Our target is the DRBM domain of ribonuclease 3 from Nitratiruptor sp.

Here is its sequence: DFKTALQEFTQAHYGITPTYKLLGSSGPDHKKEFEVAVLLHEETISTAKGRSKKAAQQEAAKEALKILKA

And here is the starting nanobody, numbered sequentially along the chain: EVQLVESGGGLVEAGGSLRLSCVASGLTSSLSVMAWFRQVPGQEREFVSHILIRYGSIYYADSVKGRFTISRDNAKNAMYLQMNELKPDDTAVYYCAARSKKSTSSPTTPEGYFWGQGTQVTVSS

Here is the predicted structure of the unmutated complex.
């Protein structure tokens, strides 16, 4: 679970919990796509898209881990 | 407002090295990311590398990882890109970029950045 992994990483390294912000949705109703951002200290670390808000959050967390880990 | 000035571009043979510099001025205290992008004519600007200023995290595009090194000198408001093992495919205009904490787009995409004028890097075979 990438959201859980991100939280553990940011707590261990920075002492904070990531937050998630819905940036919007697009596409026809039967193929709706959601875009979500991961934030630390109100700064956007990554964004991702998914077919649900939860899926977008998981993908954004995955990208944030790639960016934050050396 | 932030102003960015790049330098260090030029012509180099394949396998060679160049070091790019970027000096930031103006409202630099609100910056959250400093980055390098590059652009080949007819294509969109491509992410190369960035530094997340608060966290110190450094991230590279896969195509340059292991060959390029980004660094930052906080005292001089300067950022550098050391480019080693250069290939003809690295030929592009390289842009210094920076963005504020208010940006909501991904830091690996061109949206939300202030841009320098660019410096040409040409790698000959």
């Amino acid at each position: 679970d990438f959201k859980t992994a991100l939280q553990e990483f940011t707590q261990a390294h920075y002492g904070i919990t990531p937050t998630y912000k819905l940036l919007g949705s697009s596409g026809p109703d039967h193929k709706k796509e959601f875009e979500v951002a991961v934030l630390l200290h109100e700064e956007t670390i990554s964004t991702a898209k998914g077919r649900s808000k939860k899926a977008a959050q998981q993908e954004a967390a995955k990208e944030a881990l790639k960016i934050l880990k050396a | 407002e932030v102003q960015l000035v790049e330098s260090g571009g030029g012509l180099v043979e394949a396998g060679g090295s160049l070091r790019l510099s970027c000096v930031a001025s103006g409202l630099t205290s609100s910056l959250s990311v400093m980055a390098w992008f590059r652009q080949v004519p007819g294509q969109e600007r491509e992410f190369v590398s960035h530094i997340l200023i608060r966290y110190g995290s450094i991230y590279y595009a896969d195509s340059v990882k292991g060959r390029f090194t980004i660094s930052r000198d906080n005292a001089k408001n300067a950022m550098y890109l050391q480019m080693n093992e250069l290939k003809p495919d690295d030929t592009a205009v390289y842009y210094c970029a920076a963005r504020s904490k208010k940006s909501t787009s991904s830091p690996t995409t061109p949206e939300g950045y202030f841009w320098g004028q660019g410096t040409q890097v040409t790698v000959s075979s």

All the structures and binding changes we discuss are computed, with nothing measured at the bench.

We begin in the binder's CDR2. For the S57->V variant, predicted affinity falls sharply relative to the starting design, our reference. The serine rests against target L68 and hydrogen bonds to its backbone. Valine has no hydroxyl to offer, which may matter here, but the variant yields no reliable pose to inspect.

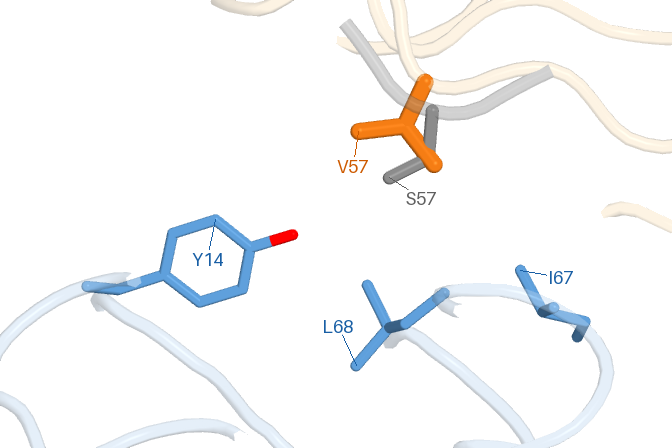
S57->V laid onto the earlier design's pose near target Y14, I67 and L68, with the old side chain gray, the new one orange and target residues blue. Dashes in these pictures mark polar contacts in a single prediction; the text follows the consensus of the predictions, so the two can differ.

Round two stays in CDR2 with L52->F + S57->T, and in silico, affinity declines. The leucine lies against target I45 and I67, where a ring might be too bulky, while threonine keeps the hydroxyl at 57 but adds a branch. The complex is uncertain, and we cannot separate the two substitutions.

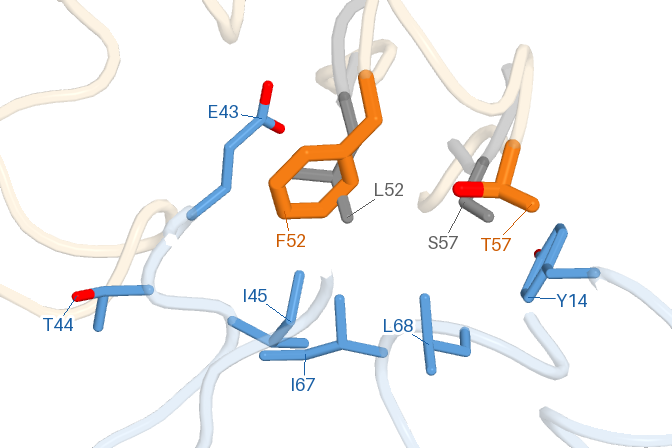
L52->F + S57->T with target Y14, E43, T44, I45, I67 and L68.

Should the binder carry Y55->F, its affinity is expected to fall steeply. This CDR2 tyrosine nestles against target Y14, L40 and I45, and hydrogen bonds to H41 and the L40 backbone. Phenylalanine keeps the ring without the hydroxyl. This reference may depend on those bonds, though no dependable pose emerges to confirm it.

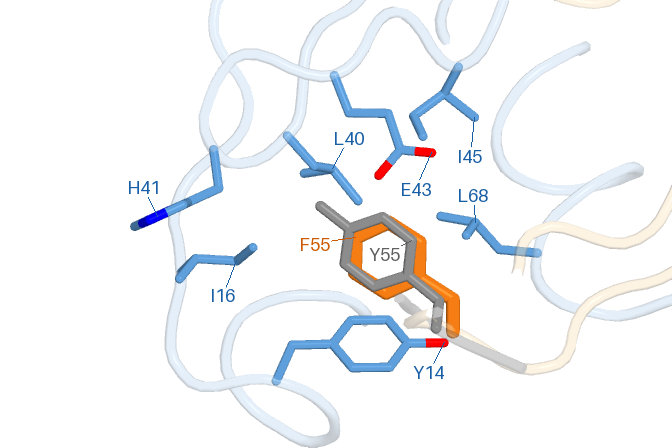
Y55->F with target Y14, I16, L40, H41, E43, I45 and L68.

Next, the Y59->H variant: we drop it, as it is predicted to bind worse. Y59, also in CDR2, leans on K66 and I67 of a target helix. A smaller, more polar ring plausibly covers them less well, but the variant's placement is unresolved.

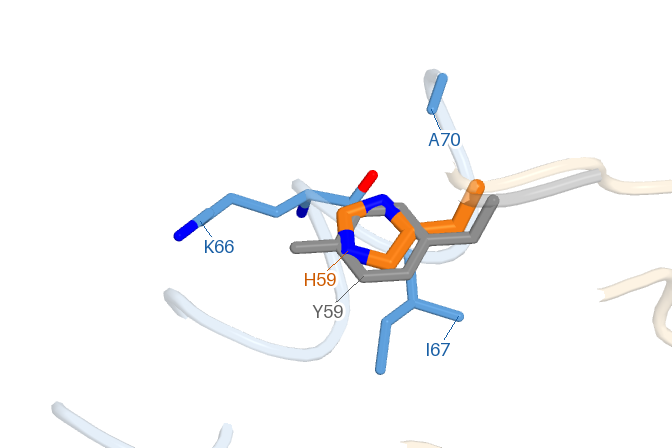
Y59->H with target K66, I67 and A70.

In the H50->M variant, modelled recognition of the target is much better. The CDR2 histidine only grazes target I67, whereas methionine settles against it. A flexible, nonpolar chain seems a better partner for isoleucine, even though binder R99 loses its hydrogen bond to the target's T44 backbone. This becomes the reference.

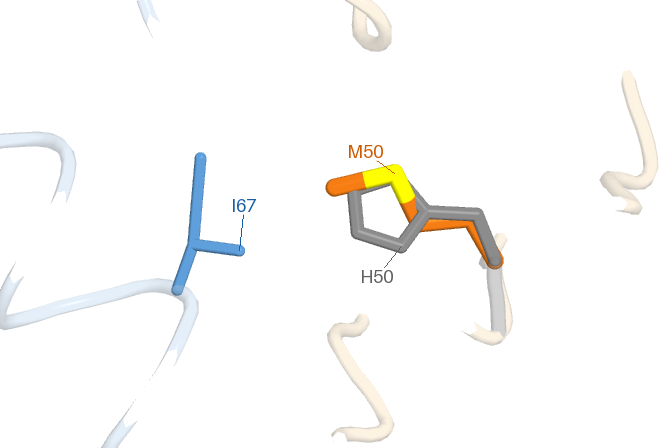
H50->M with target I67.

With S57->L introduced, the predicted affinity drops a long way. The serine still touches target L68, so a hydrophobic replacement sounds reasonable. Leucine may simply reach too far for the space, although we have no trustworthy structure showing a clash.

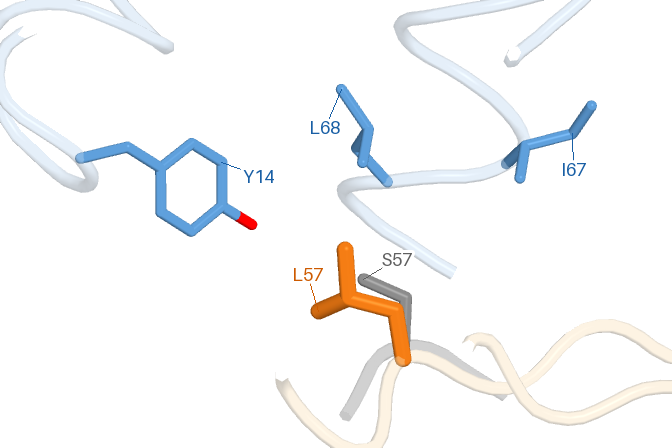
S57->L laid onto the earlier design's pose, with target Y14, I67 and L68.

For the S57->D variant, computed affinity falls far below the reference. Aspartate would bring a negative charge to the serine's place beside target L68, and shielding a charge from water is costly. That is an inference, since the binder's position is again unclear.

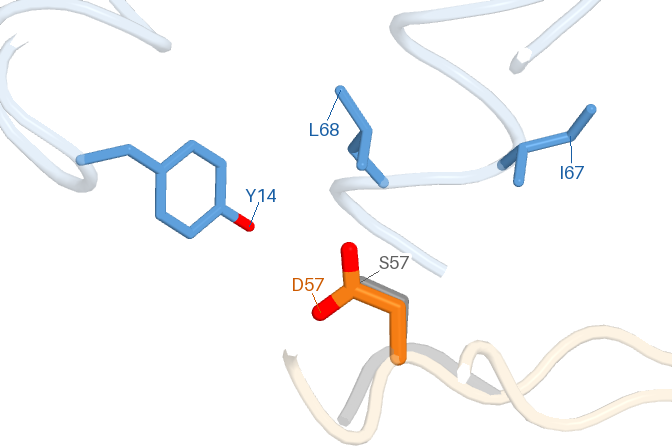
S57->D laid onto the earlier design's pose, with target Y14, I67 and L68.

Round eight returns to S57->V, now alongside M50, and in silico, affinity improves. Valine keeps the contact with target L68 and adds I67, while binder L52 lets go of I67 and Y55 of I45. This very substitution fared badly in round one, so perhaps M50 seats the loop in a way that suits a compact hydrophobic group. We carry V57 forward.

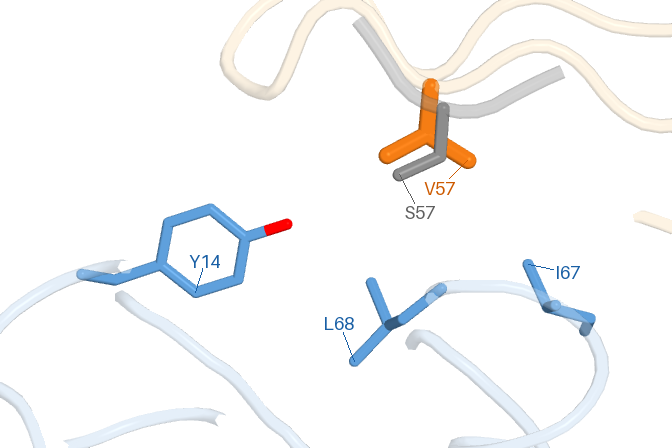
S57->V with target Y14, I67 and L68.

Now to CDR3. Should the binder carry R99->Q + T104->V, its affinity is predicted to rise. R99 only brushes target T44, and glutamine makes no lasting contact. At 104, threonine skims the target's strands, while valine sits against K21 and L23. Trading a hydroxyl for a methyl should suit leucine and the carbon chain of lysine, but neither substitution is tested alone. Both join the reference.

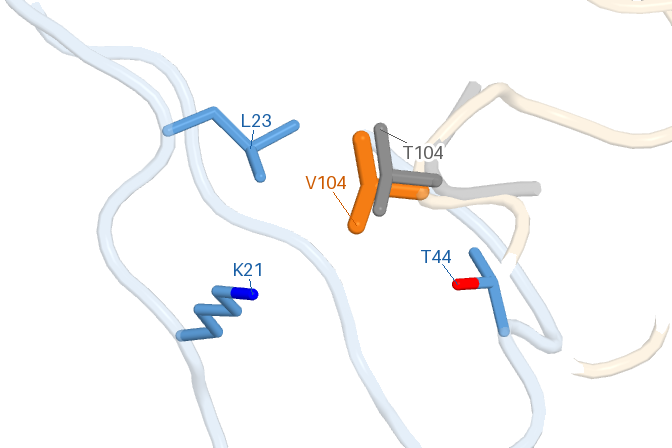
T104->V with target K21, L23 and T44.

The R54->Q + S103->N variant: we drop it, with predicted binding far worse. In CDR2, R54 lies against target H41 and forms a salt bridge with E43; glutamine manages only a hydrogen bond to E43 through its own backbone. In CDR3, position 103 loses its backbone hydrogen bond to target T44. Binder Y55 also loses its hydrogen bonds, and M50 leaves I67. New contacts with target I16, E42 and E43 apparently fail to compensate, and either substitution could be responsible.

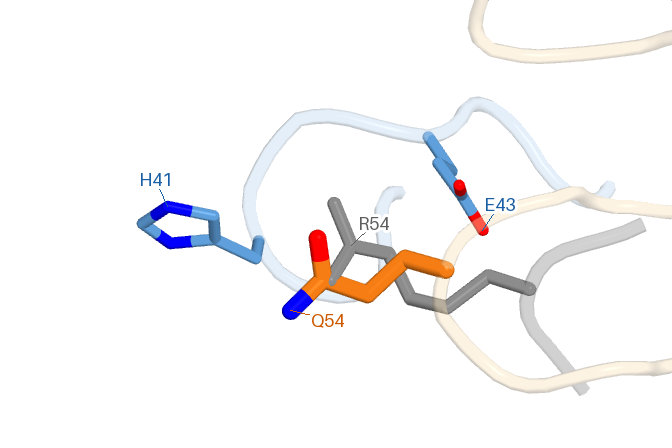
R54->Q with target H41 and E43.

In the Y55->F variant, made on the current reference, modelled recognition is essentially intact. The ring lies against target Y14, L40 and I45, the hydrogen bonds to L40 and H41 disappear, and binder R54 gains packing against E43. Compare round three: the substitutions adopted since then may make the hydroxyl dispensable. With no gain, we keep tyrosine.

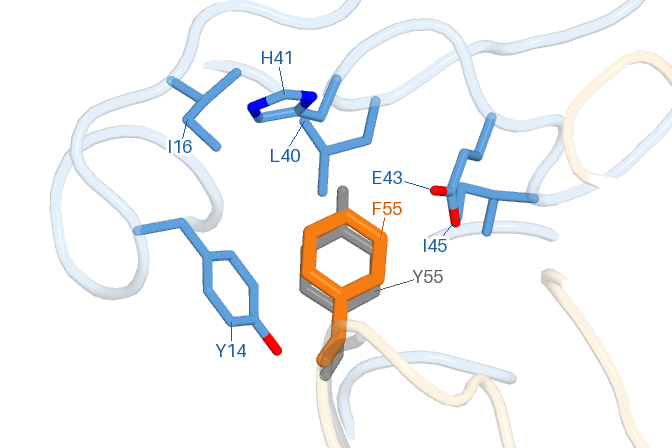
Y55->F with target Y14, I16, L40, H41, E43 and I45.

With Y59->F + S106->F introduced, expected affinity falls heavily. Y59 covers target K66, I67 and A70, and S106, in CDR3, sits against T47. One substitution removes a hydroxyl, and the other puts a large ring in place of a small side chain. Crowding at 106 is conceivable, but we have neither a credible pose nor separate tests.

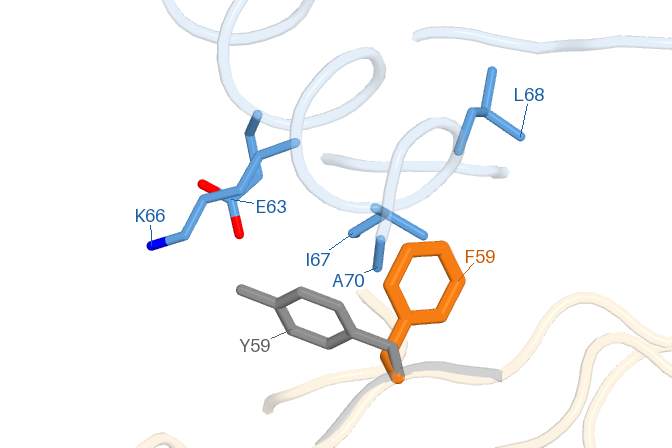
Y59->F laid onto the earlier design's pose, with target E63, K66, I67, L68 and A70.

For the M50->H + K101->R variant, predicted affinity falls sharply. This gives up the methionine against target I67 and enlarges the positive group that CDR3 places against E43. No convincing complex forms. Undoing round five is a natural suspect, though this pair alone cannot divide the blame.

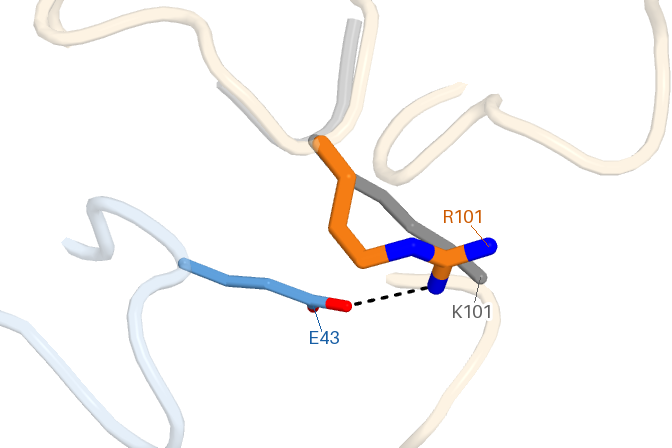
K101->R with target E43.

Round fourteen brings T108->L in CDR3, and in silico, affinity is on par with the reference. Threonine hardly reaches target E63 and I67. Leucine makes proper contact with I67, but binder M50 loses its own. It looks as though one hydrophobic partner just replaces another, and T108 stays.

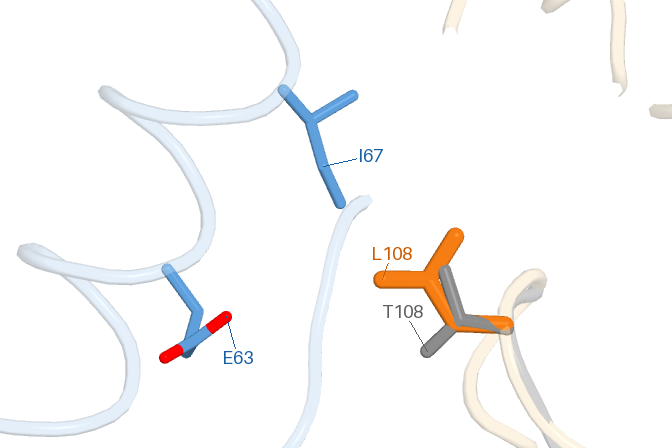
T108->L with target E63 and I67.

Should the binder carry Y55->L, its affinity is expected to fall a long way. Leucine still reaches target Y14 and L40, but loses H41, I45 and the hydrogen bonds. Binder M50 and L52 slip off I67 and I45, and R54 trades its salt bridge for other contacts with H41 and E43. Since phenylalanine is tolerated on this same reference, the aromatic ring seems to be what holds this region together.

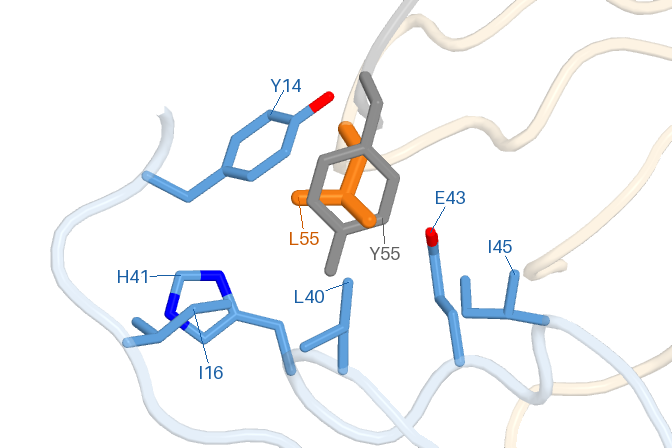
Y55->L with target Y14, I16, L40, H41, E43 and I45.

Now the K101->R variant on its own: we drop it, as it is computed to bind worse. Both side chains are positive and both rest against target E43, so the contacts do not explain the decline. It is milder than in round thirteen, suggesting that both substitutions contributed there.

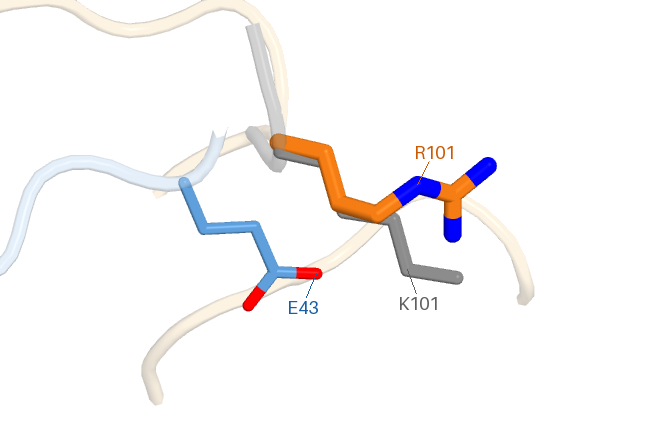
K101->R with target E43.

In the R54->D variant, predicted recognition is much poorer. The salt bridge gives way to a negative charge close to target E43, although position 54 still touches that residue and bonds to it through its own backbone. Binder Y55 gains target I16 but loses its hydrogen bonds, and K101 leaves E43. Repulsion probably contributes, and losing the positive charge is common to this round and round ten.

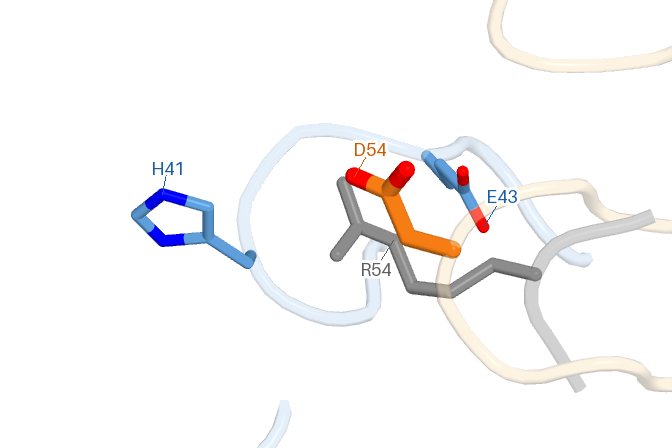
R54->D with target H41 and E43.

With P107->V introduced in CDR3, modelled affinity falls. Like proline, valine lies against target I45, and its free amide allows a new backbone-to-backbone hydrogen bond there. Binder S106 and T108 gain contacts with S46 and I67, but M50 and V57 lose I67, and V104 loses K21. Proline's rigidity may be worth more than the extra bond, so it stays.

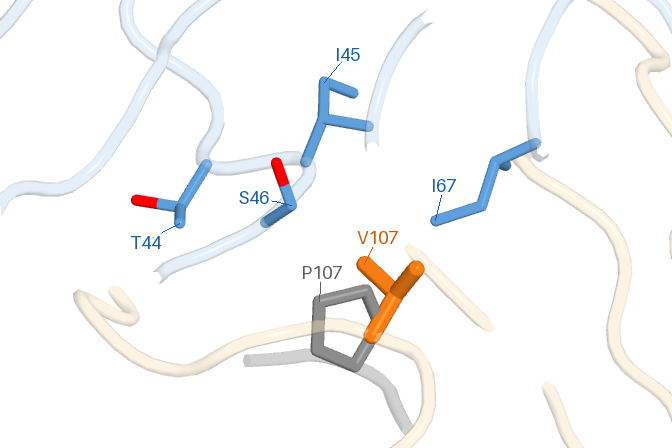
P107->V with target T44, I45, S46 and I67.

The best design overall is therefore the one from round nine, carrying H50->M + S57->V + R99->Q + T104->V. It is predicted to bind far better than the start, with a confidently modelled interface.

Here is its sequence: EVQLVESGGGLVEAGGSLRLSCVASGLTSSLSVMAWFRQVPGQEREFVSMILIRYGVIYYADSVKGRFTISRDNAKNAMYLQMNELKPDDTAVYYCAAQSKKSVSSPTTPEGYFWGQGTQVTVSS

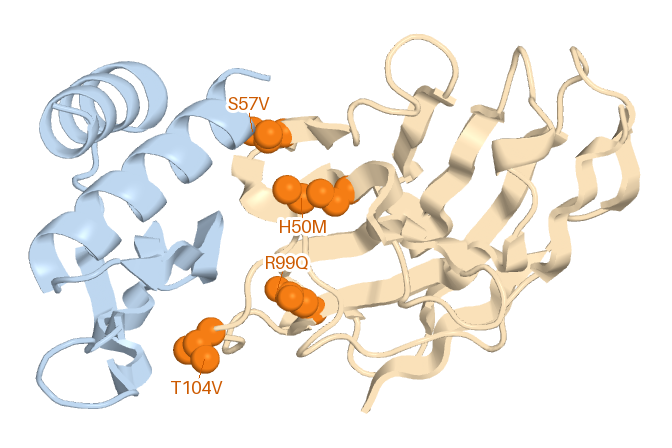
The whole final complex, with the target pale blue, the binder pale orange and the side chains that differ from the start as orange spheres.

So what does this target want? The predictions favor hydrophobic cover for its helix around I67 and L68, supplied by binder M50, Y59 and, once M50 is present, the compact V57. They favor an aromatic ring at binder 55 against target Y14, L40 and I45, with L52 also on I45. Tyrosine is the safer ring, since phenylalanine holds up only in the improved design. Target E43 appears to want positive neighbors, arginine at binder 54 for the salt bridge and lysine at 101.

Along the target's strands, the favored CDR3 keeps the S103 backbone bonded to T44, the small S106 against T47 and the rigid P107 against I45. It also sets V104 against K21 and L23, a choice supported only together with Q99.

The predictions argue against a negative charge at binder 54 or 57, leucine at 55 or 57, histidine at 50 or 59, arginine at 101 and valine at 107. Larger rings at 52 and 106 are suspect, though tested only in pairs. And they suggest judging each substitution in its context, because a new contact can displace an old one, and a side chain that hurts one design can help the next.